# Antibody Fv substitutions against the Faecalibacterium Tat pathway signal sequence protein

The target was the Tat (twin-arginine translocation) pathway signal sequence protein from Faecalibacterium, possibly one domain of it.

Target sequence: MKNITRRGFLQLMAATALVCATAPLTGCGKKNKKKLIIGTWYRQGSDDLAFTIYDDGTCMIDNDYGKGTWSIANEDQFTLTGFYGNSEIFTIIAIDKKSVTFGPPNADKNTDQTIVFWHTAEDAKNNAG

Starting Fv, with VH and VL each numbered sequentially: VH: EVQLVQSGAEVKKPGSSVKVSCKASGYPFRHFNISWVRQAPGQGLEWMGEIFTALEFAYYAQKFQGRVTITADESTSTAYMELSSLRSEDTAVYYCARLKAEEDLPPYWGQGTLVTVSS VL: NFMLTQPHSVSESPGKTVTISCTRSSGSIGDEKVQWYQQRPGSAPTTVIYRNDKRPSGVPDRFSGSIDSSSNSASLTISGLKTEDEADYYCQSYDLSNGYYVFGGGTKLTVL

Predicted complex (target, then binder):
Amino acid sequence: MKNITRRGFLQLMAATALVCATAPLTGCGKKNKKKLIIGTWYRQGSDDLAFTIYDDGTCMIDNDYGKGTWSIANEDQFTLTGFYGNSEIFTIIAIDKKSVTFGPPNADKNTDQTIVFWHTAEDAKNNAG
Amino acid sequence: EVQLVQSGAEVKKPGSSVKVSCKASGYPFRHFNISWVRQAPGQGLEWMGEIFTALEFAYYAQKFQGRVTITADESTSTAYMELSSLRSEDTAVYYCARLKAEEDLPPYWGQGTLVTVSS
Amino acid sequence: NFMLTQPHSVSESPGKTVTISCTRSSGSIGDEKVQWYQQRPGSAPTTVIYRNDKRPSGVPDRFSGSIDSSSNSASLTISGLKTEDEADYYCQSYDLSNGYYVFGGGTKLTVL
């Protein structure tokens, strides 16, 4: 377990995919965002790990000295808090099995202030823009 | 000791751009957000935006969207604010600040950078 | 989206006590922590109170902060006023709904 949760991430990705595959299109609602956000995340255009989200409510921002926390409120308001308590709220504009698009707090879906992360370094680099 | 040290005063012509630097020391740079706040002569404090340095995600007040760019360079522990299409009403002191207040971690301000826009 | 309203100016004599109010227009003052900054002419703001009532190291204990939920306001109290306390004072909170910092309009403190 010294390497950050790669096995747990892969298992959760598979479990999340299975849940979405067995439900109607609307079955990927609020609870699926919590399952879809779990795992490793790479910023679009980079193969460097940015952060990891664990299913126990903790996270690891890369190169931090320890774990932070995360939560999702109001269906789409994702809070990421680092080890020192530094925190930001993001709107989940879109999320699927491969990627997440964040906007500012309480952003409407048409916002042009966005940032994209991918679950894998390969996808993050292949979608550099 | 936390310090935020800004670049020196600038005089600019209307229509140009300015880029102000803010070098941080005394804390882990990537673990804290940096905000930019301006103050026109005789006026109050106006928040412009911030960068979540850990993810290099910058977020701006609607008033400045499209004219401001906030960046950071972790290797030098330096944040930058660039304001384009300057006009006379952009004459102000520009501050960087670490505004998030945590237990035993108060807000800290840079010394300010006067930007004068004159024709 | 809310505003923080401060009196434009206050004055008091050396050795006396002054209280500067900061009233939140909507939502609860208790929703987010309030900071207080001192700004002397020609200088950057400095923190005198953070998280409602905490003093940074080096700030005299004659500076104190409080919250009053019934008036939906925060207060900065300076006792034993000194001429060096003459400055502008700003309160600040966070607008959780819109994700940005909100500053009060500032209060000029004159020590006569």
């Amino acid at each position: 377990m010294k390497n950050i949760t790669r096995r747990g991430f892969l298992q959760l990705m598979a479990a999340t995919a299975l849940v979405c595959a067995t439900a109607p299109l609307t079955g990927c609602g609020k609870k699926n965002k919590k399952k879809l956000i779990i795992g490793t995340w790479y910023r679009q255009g980079s193969d460097d790990l940015a952060f990891t989200i664990y299913d126990d409510g903790t996270c690891m921002i890369d190169n931090d000295y320890g774990k932070g926390t995360w939560s999702i409120a109001n269906e789409d308001q994702f809070t990421l808090t680092g080890f020192y308590g530094n925190s930001e709220i993001f709107t989940i504009i879109a999320i699927d099995k491969k990627s997440v698009t964040f906007g500012p707090p309480n952003a409407d879906k048409n916002t042009d202030q966005t940032i994209v992360f991918w679950h894998t370094a390969e996808d993050a680099k292949n979608n550099a823009g | 000791e936390v310090q935020l040290v800004q670049s020196g005063a600038e005089v600019k012509k209307p229509g140009s751009s300015v880029k102000v630097s803010c070098k941080a020391s005394g804390y882990p740079f990537r673990h804290f957000n940096i905000s930019w706040v301006r103050q026109a002569p005789g006026q109050g404090l106006e928040w412009m935006g911030e960068i979540f340095t850990a993810l290099e995600f910058a977020y701006y007040a609607q008033k400045f969207q499209g004219r401001v760019t906030i960046t950071a360079d972790e290797s030098t522990s330096t944040a930058y604010m660039e304001l384009s299409s300057l006009r006379s009403e952009d004459t102000a002191v520009y501050y960087c600040a670490r505004l998030k207040a945590e237990e035993d971690l108060p807000p800290y301000w840079g010394q300010g950078t006067l930007v004068t826009v004159s024709s | 989206n809310f505003m923080l309203t401060q009196p434009h100016s206050v004055s008091e004599s050396p050795g006396k006590t002054v209280t500067i109010s900061c009233t939140r227009s909507s939502g609860s003052i208790g929703d987010e922590k309030v900071q207080w900054y001192q700004q002397r002419p020609g200088s950057a703001p400095t923190t005198v109170i953070y998280r409602n009532d905490k003093r940074p190291s080096g700030v005299p204990d004659r500076f104190s902060g409080s919250i009053d939920s019934s008036s939906n306001s925060a207060s900065l109290t300076i006792s034993g006023l000194k001429t060096e306390d003459e400055a502008d004072y700003y309160c600040q909170s966070y607008d959780l709904s819109n994700g940005y910092y909100v500053f009060g309009g500032g209060t000029k403190l004159t020590v006569l």

All structures and binding effects described here were computed, and none were measured.

## Step 1

Under VH Phe52 to Asp and VL Gly99 to Asp, predicted binding was far worse than for the starting design, which remained the baseline. VH Phe52 in CDR-H2 had rested against target Leu80, Asn86, Glu88 and Phe90, while VL Gly99 in CDR-L3 only grazed Pro105. No reliable pose emerged, but a carboxylate would plausibly suit neither the hydrophobic residues nor acidic Glu88.

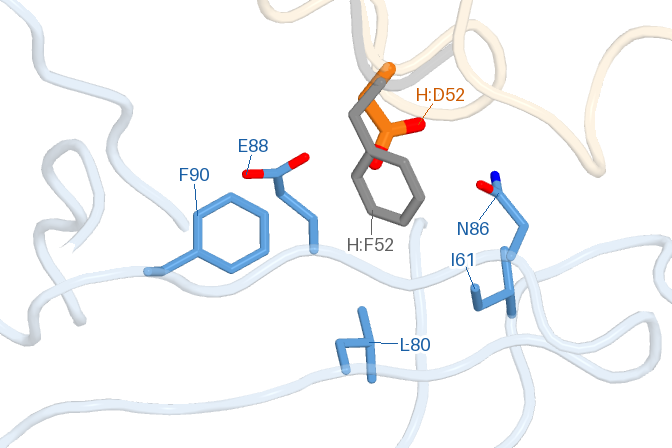
VH Phe52 (gray) to Asp (orange), overlaid on the baseline pose, with target Leu80, Glu88 and Phe90 (blue). These views use one predicted model apiece and draw its polar contacts as dashes; some don't hold up in repeat predictions, and the text doesn't count them.

## Step 2

This step looked at VH Asn33 to His with VL Gly99 to Val, and the prediction was reduced binding. VH His33 in CDR-H1 kept the hydrogen bond to target Glu88, and VL Val99 met Pro105. However, the pose shifted, exchanging contacts elsewhere and breaking the bond from VH His31 to target Asp64. The larger side chains may have been hard to accommodate.

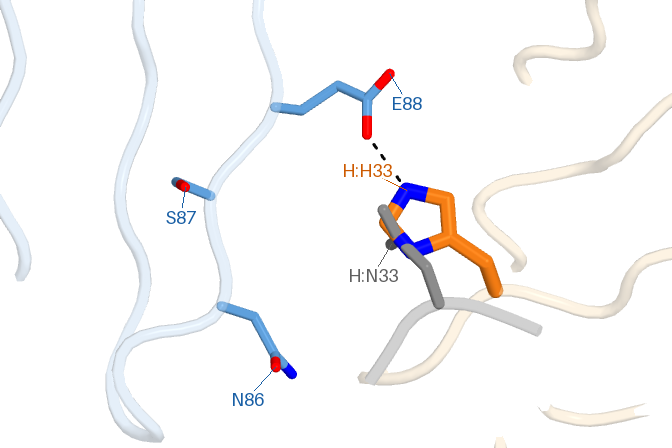
VH Asn33 to His, with target Asn86, Ser87 and Glu88.

## Step 3

As for VH Asn33 to Gly, Glu50 to Asp and Phe52 to Leu, the variant was predicted to bind more loosely. Shortening VH Glu50 withdrew a negative charge from beside target Glu88, but glycine lost the hydrogen bond to that residue. In a shifted pose, VH Leu52 reached target Tyr84 and left Leu80 and Asn86. The losses may have outweighed any relief from repulsion.

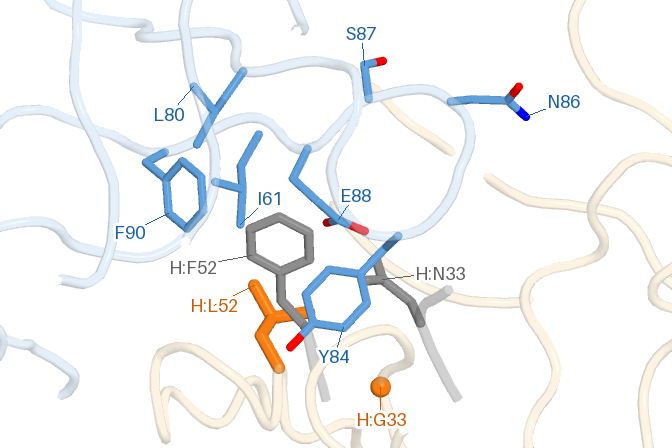
VH Phe52 to Leu and Asn33 to Gly, with target Tyr84, Glu88 and Phe90.

## Step 4

Compared with the baseline, the binder carrying VH Arg30 to Tyr, Phe32 to Trp and Glu56 to Trp showed a loss of predicted affinity. The original residues had, respectively, hydrogen-bonded to the backbone of target Asp62, leaned on Tyr84 and formed a salt bridge with Arg43. The new pose was uncertain, but trading complementary charges for bulky rings was a possible cause.

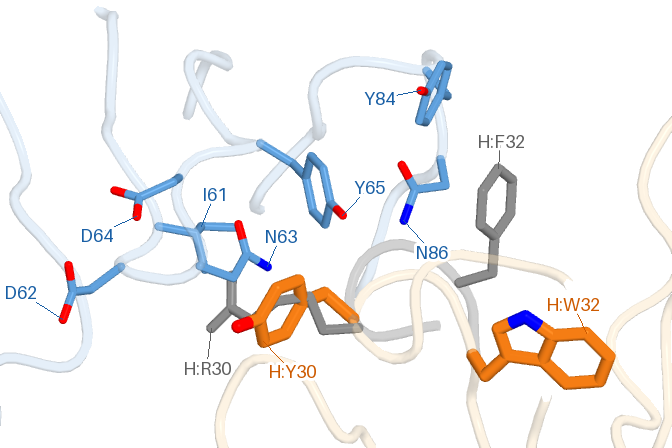
VH Arg30 to Tyr and Phe32 to Trp, with target Asp62 and Tyr84.

## Step 5

With VH His31 to Tyr and Asp104 to Glu, recognition was expected to continue essentially unaltered. VH Tyr31 in CDR-H1 lay against target Asp64, Tyr65 and Tyr84 as histidine had, and swapped a hydrogen bond to Asp64 for one to the Asn63 backbone, apparently an even trade. VH position 104 in CDR-H3 made no lasting contact in either form.

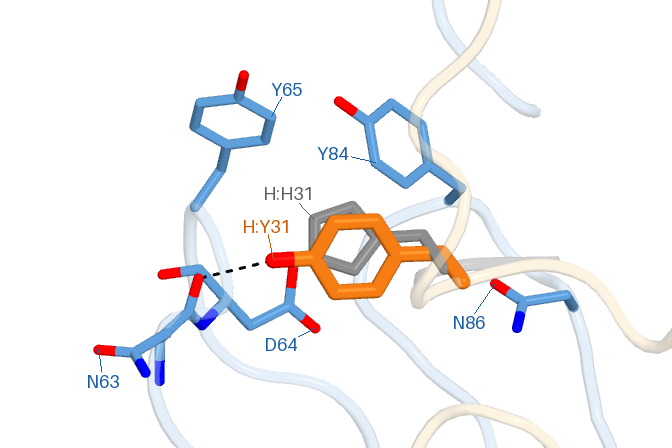
VH His31 to Tyr, with target Asn63, Asp64, Tyr65 and Tyr84.

## Step 6

VH Leu55 to Val with Glu56 to Asp was roughly binding-neutral in the prediction. In CDR-H2, VH Val55 kept target Phe51, exchanged Phe117 for Phe90 and lost a backbone hydrogen bond to Arg43. VH Asp56 retained the Arg43 salt bridge. Preserving hydrophobicity and charge seemed enough to match the baseline, which stayed unchanged.

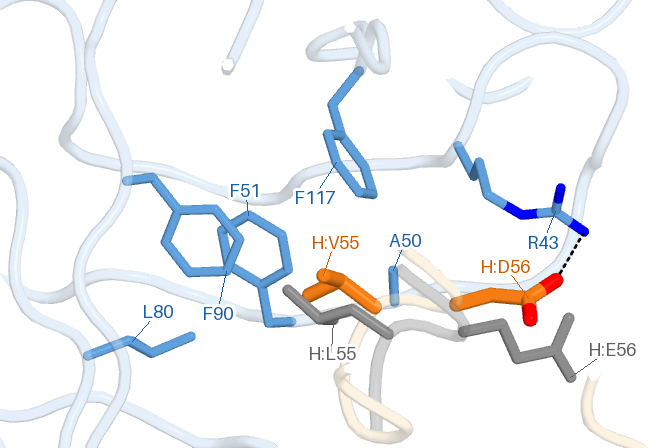
VH Leu55 to Val and Glu56 to Asp, with target Arg43, Phe51 and Phe90.

## Step 7

Under VH Leu55 to Phe alone, predicted binding was far better, and the variant became the baseline. The ring kept leucine's contacts with target Phe51 and Phe117 and added Leu80 and Phe90, probably filling this hydrophobic patch on the target's strands more completely. The pose also shifted, giving VH Arg30 a salt bridge with target Asp62 and bringing VH Phe57 against Gly103 and Gln113.

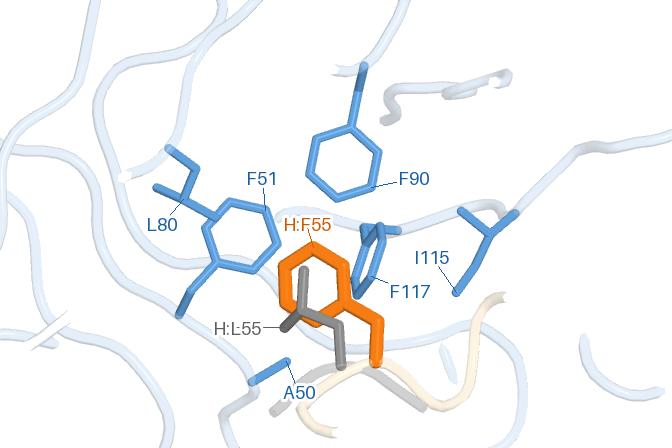
VH Leu55 to Phe, with target Phe51, Leu80, Phe90 and Phe117.

## Step 8

This step looked at VH Phe52 to Ile with VL Ser97 to Ile, and the prediction was enhanced binding. Both were carried forward. VH Ile52 stayed against target Glu88 and Phe90 but left Leu80, while VL Ile97 in CDR-L3 lost a backbone hydrogen bond to Asn106, although later models showed it again. These contacts did not explain the gain, and neither substitution was tested alone.

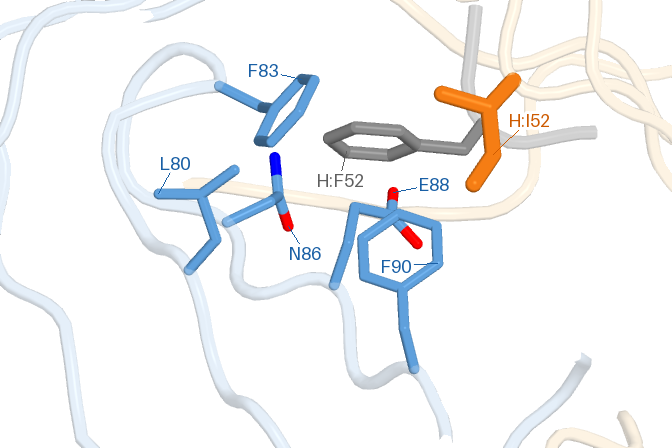
VH Phe52 to Ile, with target Leu80, Glu88 and Phe90.

## Step 9

As for VH His31 to Ala, Phe55 to Leu and Tyr59 to Phe, the variant was predicted to bind far more loosely. VH Leu55 no longer reached target Ala50, Leu80 or Phe83, and VH Ala31 lost Tyr65, although VH Phe59 added Phe90 and Pro105. Given step 7, removing the ring at VH position 55 probably contributed.

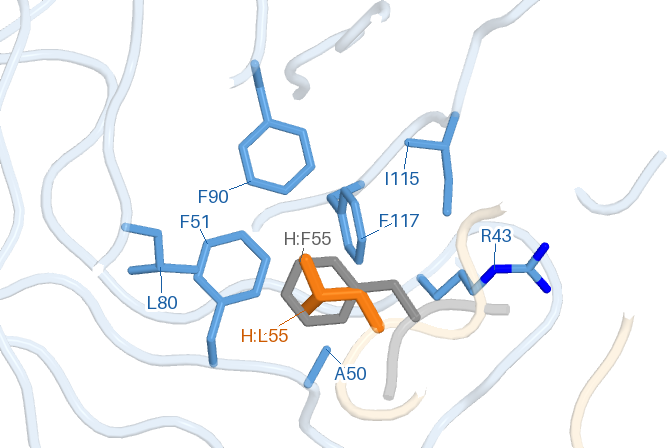
VH Phe55 to Leu, with target Ala50, Phe51, Leu80 and Phe90.

## Step 10

Compared with the baseline, the binder carrying VH His31 to Arg, Ala54 to Ile and Lys100 to Arg showed little change in predicted affinity. VH Arg31 still lay against target Tyr65 and Tyr84. In a shifted pose, VH Ile54 left target Phe83, and VH Arg100 in CDR-H3 lacked lysine's salt bridge with Glu88. The contacts did not reveal why these losses were tolerated.

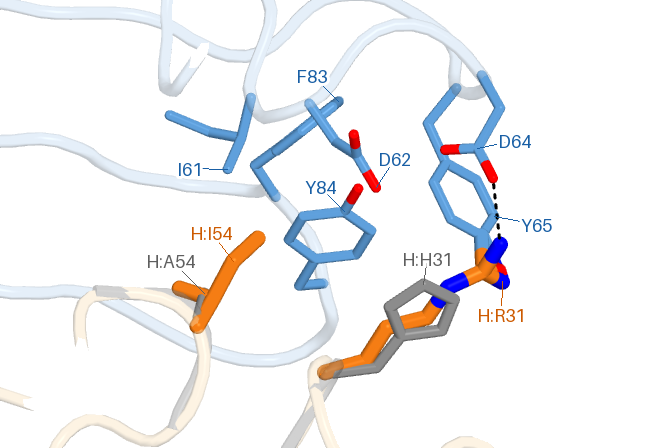
VH His31 to Arg and Ala54 to Ile, with target Tyr65, Phe83 and Tyr84.

## Step 11

With VH Lys100 to Arg alone, recognition was expected to remain about the same, so the baseline stood. Arginine reproduced lysine's contact with target Asn86, its hydrogen bond to the Ser87 backbone and its salt bridge with Glu88. Either long, positive side chain appeared to serve.

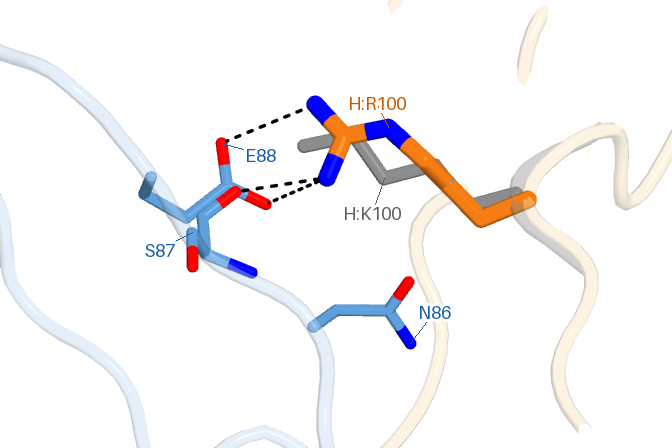
VH Lys100 to Arg, with target Asn86, Ser87 and Glu88.

## Step 12

The combination of VH Phe32 to His, Lys100 to Arg and Glu102 to Thr was a predicted gain for binding and became the baseline. VH Arg100 kept lysine's interactions, while VH His32 and Thr102 only brushed target Tyr84, where their predecessors had made fuller contact. This left the gain unexplained. Since arginine alone had been neutral, one or both of the other substitutions probably mattered, perhaps together with it.

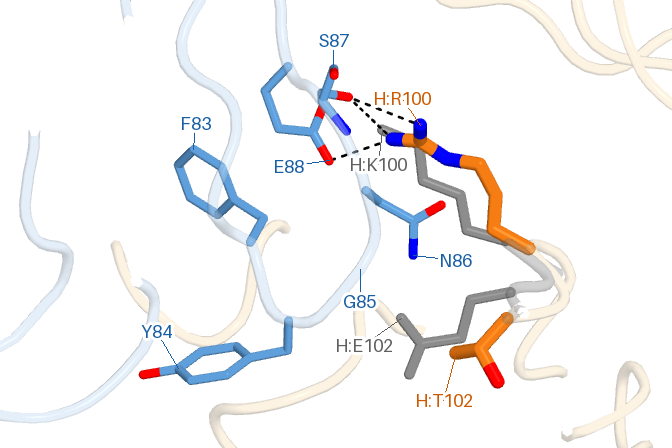
VH Lys100 to Arg and Glu102 to Thr, with target Tyr84, Asn86 and Glu88.

## Step 13

Under VH Phe57 to Asn, VH Arg100 to His and VL Ile97 to Tyr, predicted binding was far worse. VH Phe57 in CDR-H2 had nestled among target Phe90, Gly103, Pro104, Gln113, Thr114 and Ile115. The variant could not be placed reliably, but small, polar asparagine was unlikely to cover that surface, and mostly uncharged histidine was unlikely to keep the salt bridge with target Glu88.

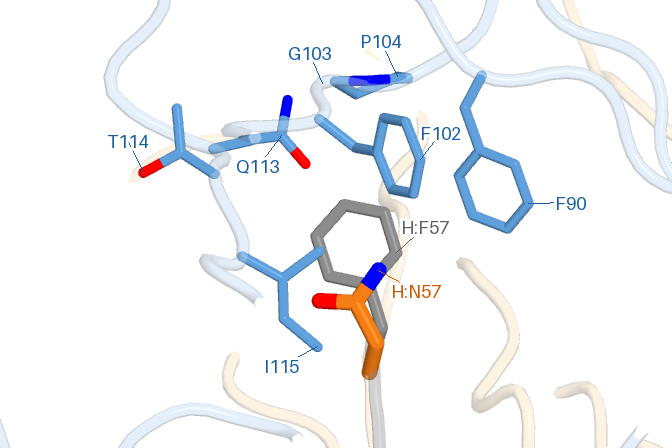
VH Phe57 to Asn, overlaid on the baseline pose, with target Phe90, Pro104 and Ile115.

## Step 14

This step looked at VH His31 to Ile with VL Ile97 to Tyr and Asn98 to Ser, and the prediction was reduced binding. VH Ile31 kept target Tyr84 and added Tyr65, and VL Tyr97 kept its backbone bond to Asn106. The shorter VL Ser98 lost asparagine's hydrogen bond to that loop residue, and VH Phe55 slipped from target Ala50. Either loss could have contributed.

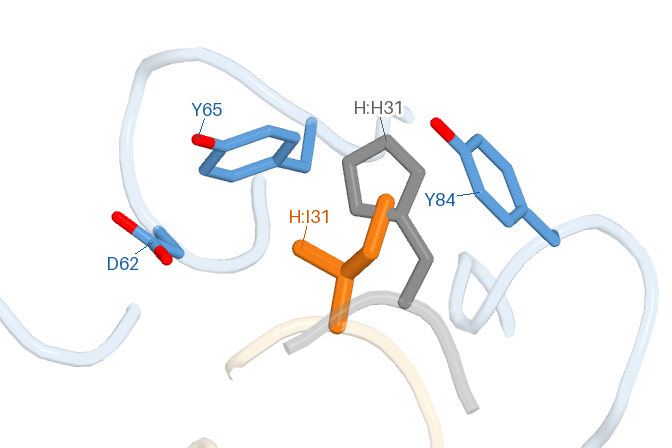
VH His31 to Ile, with target Tyr65 and Tyr84.

## Step 15

As for VH Phe55 to Tyr, Glu56 to Asp and Arg100 to Tyr, the variant was predicted to bind far more loosely. The pose moved, and VH Tyr55 hydrogen-bonded to the backbone of target Ala50 but left Phe51 and Leu80. The salt bridges to target Arg43 and Glu88 both disappeared. The hydroxyl may have drawn the ring off its hydrophobic seat, compounding the loss of charge pairing.

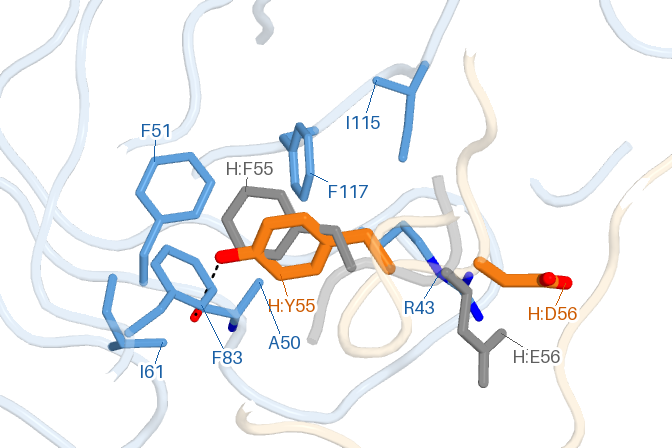
VH Phe55 to Tyr and Glu56 to Asp, with target Arg43, Ala50 and Phe51.

## Step 16

Compared with the baseline, the binder carrying VH Phe55 to His, VH Glu56 to Asp and VL Gly99 to Tyr showed a large loss of predicted affinity. No dependable pose was obtained. Polar histidine was plausibly a poor match for the target's phenylalanine cluster, though a shorter reach toward target Arg43 or added bulk near Pro105 could also have mattered.

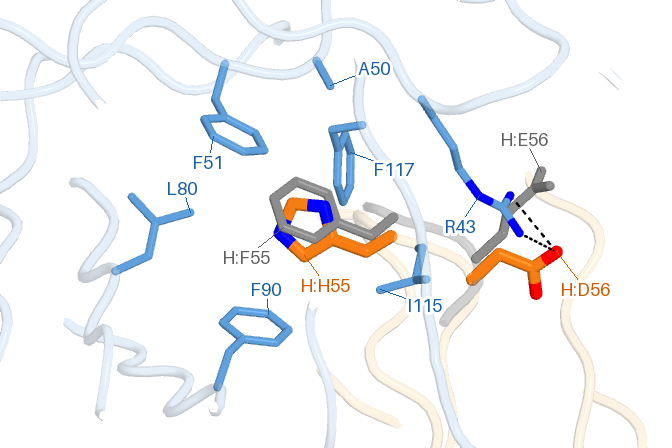
VH Phe55 to His and Glu56 to Asp, with target Arg43, Phe51, Phe90 and Phe117.

## Final design

The step 12 variant was the best overall, with far better predicted binding than the start. It carried VH Phe32 to His, Phe52 to Ile, Leu55 to Phe, Lys100 to Arg and Glu102 to Thr, plus VL Ser97 to Ile.

Final sequence: VH: EVQLVQSGAEVKKPGSSVKVSCKASGYPFRHHNISWVRQAPGQGLEWMGEIITAFEFAYYAQKFQGRVTITADESTSTAYMELSSLRSEDTAVYYCARLRATEDLPPYWGQGTLVTVSS VL: NFMLTQPHSVSESPGKTVTISCTRSSGSIGDEKVQWYQQRPGSAPTTVIYRNDKRPSGVPDRFSGSIDSSSNSASLTISGLKTEDEADYYCQSYDLINGYYVFGGGTKLTVL

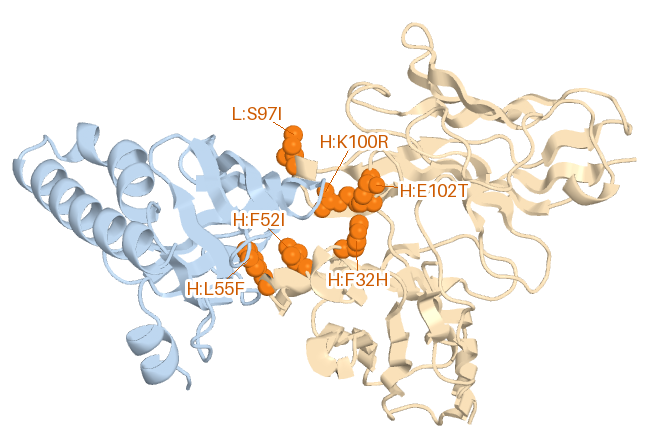
The final complex, with the target pale blue, the binder pale orange and the substituted side chains as orange spheres.

## What the predictions favored

The predictions favored a hydrophobic CDR-H2 laid across the target's strands. The clearest preference was phenylalanine at VH 55, against target Ala50, Phe51, Leu80, Phe83, Phe90 and Phe117. VH Ile52 and Phe57 extended that packing around target Phe90.

Around this core, the best design paired VH Arg30 with target Asp62, VH Glu56 with target Arg43, and a positive residue at VH 100 with target Glu88. Hydrogen bonds joined VH Asn33 to target Glu88 and VL Asn98 to target Asn106. VH 31 appeared more permissive, with tyrosine and arginine both occurring in neutral variants.

The predictions disfavored variants that put polar side chains at VH 52, 55 or 57, or removed the surrounding charges and hydrogen bonds. Those substitutions always came in combinations, so their individual costs remained uncertain.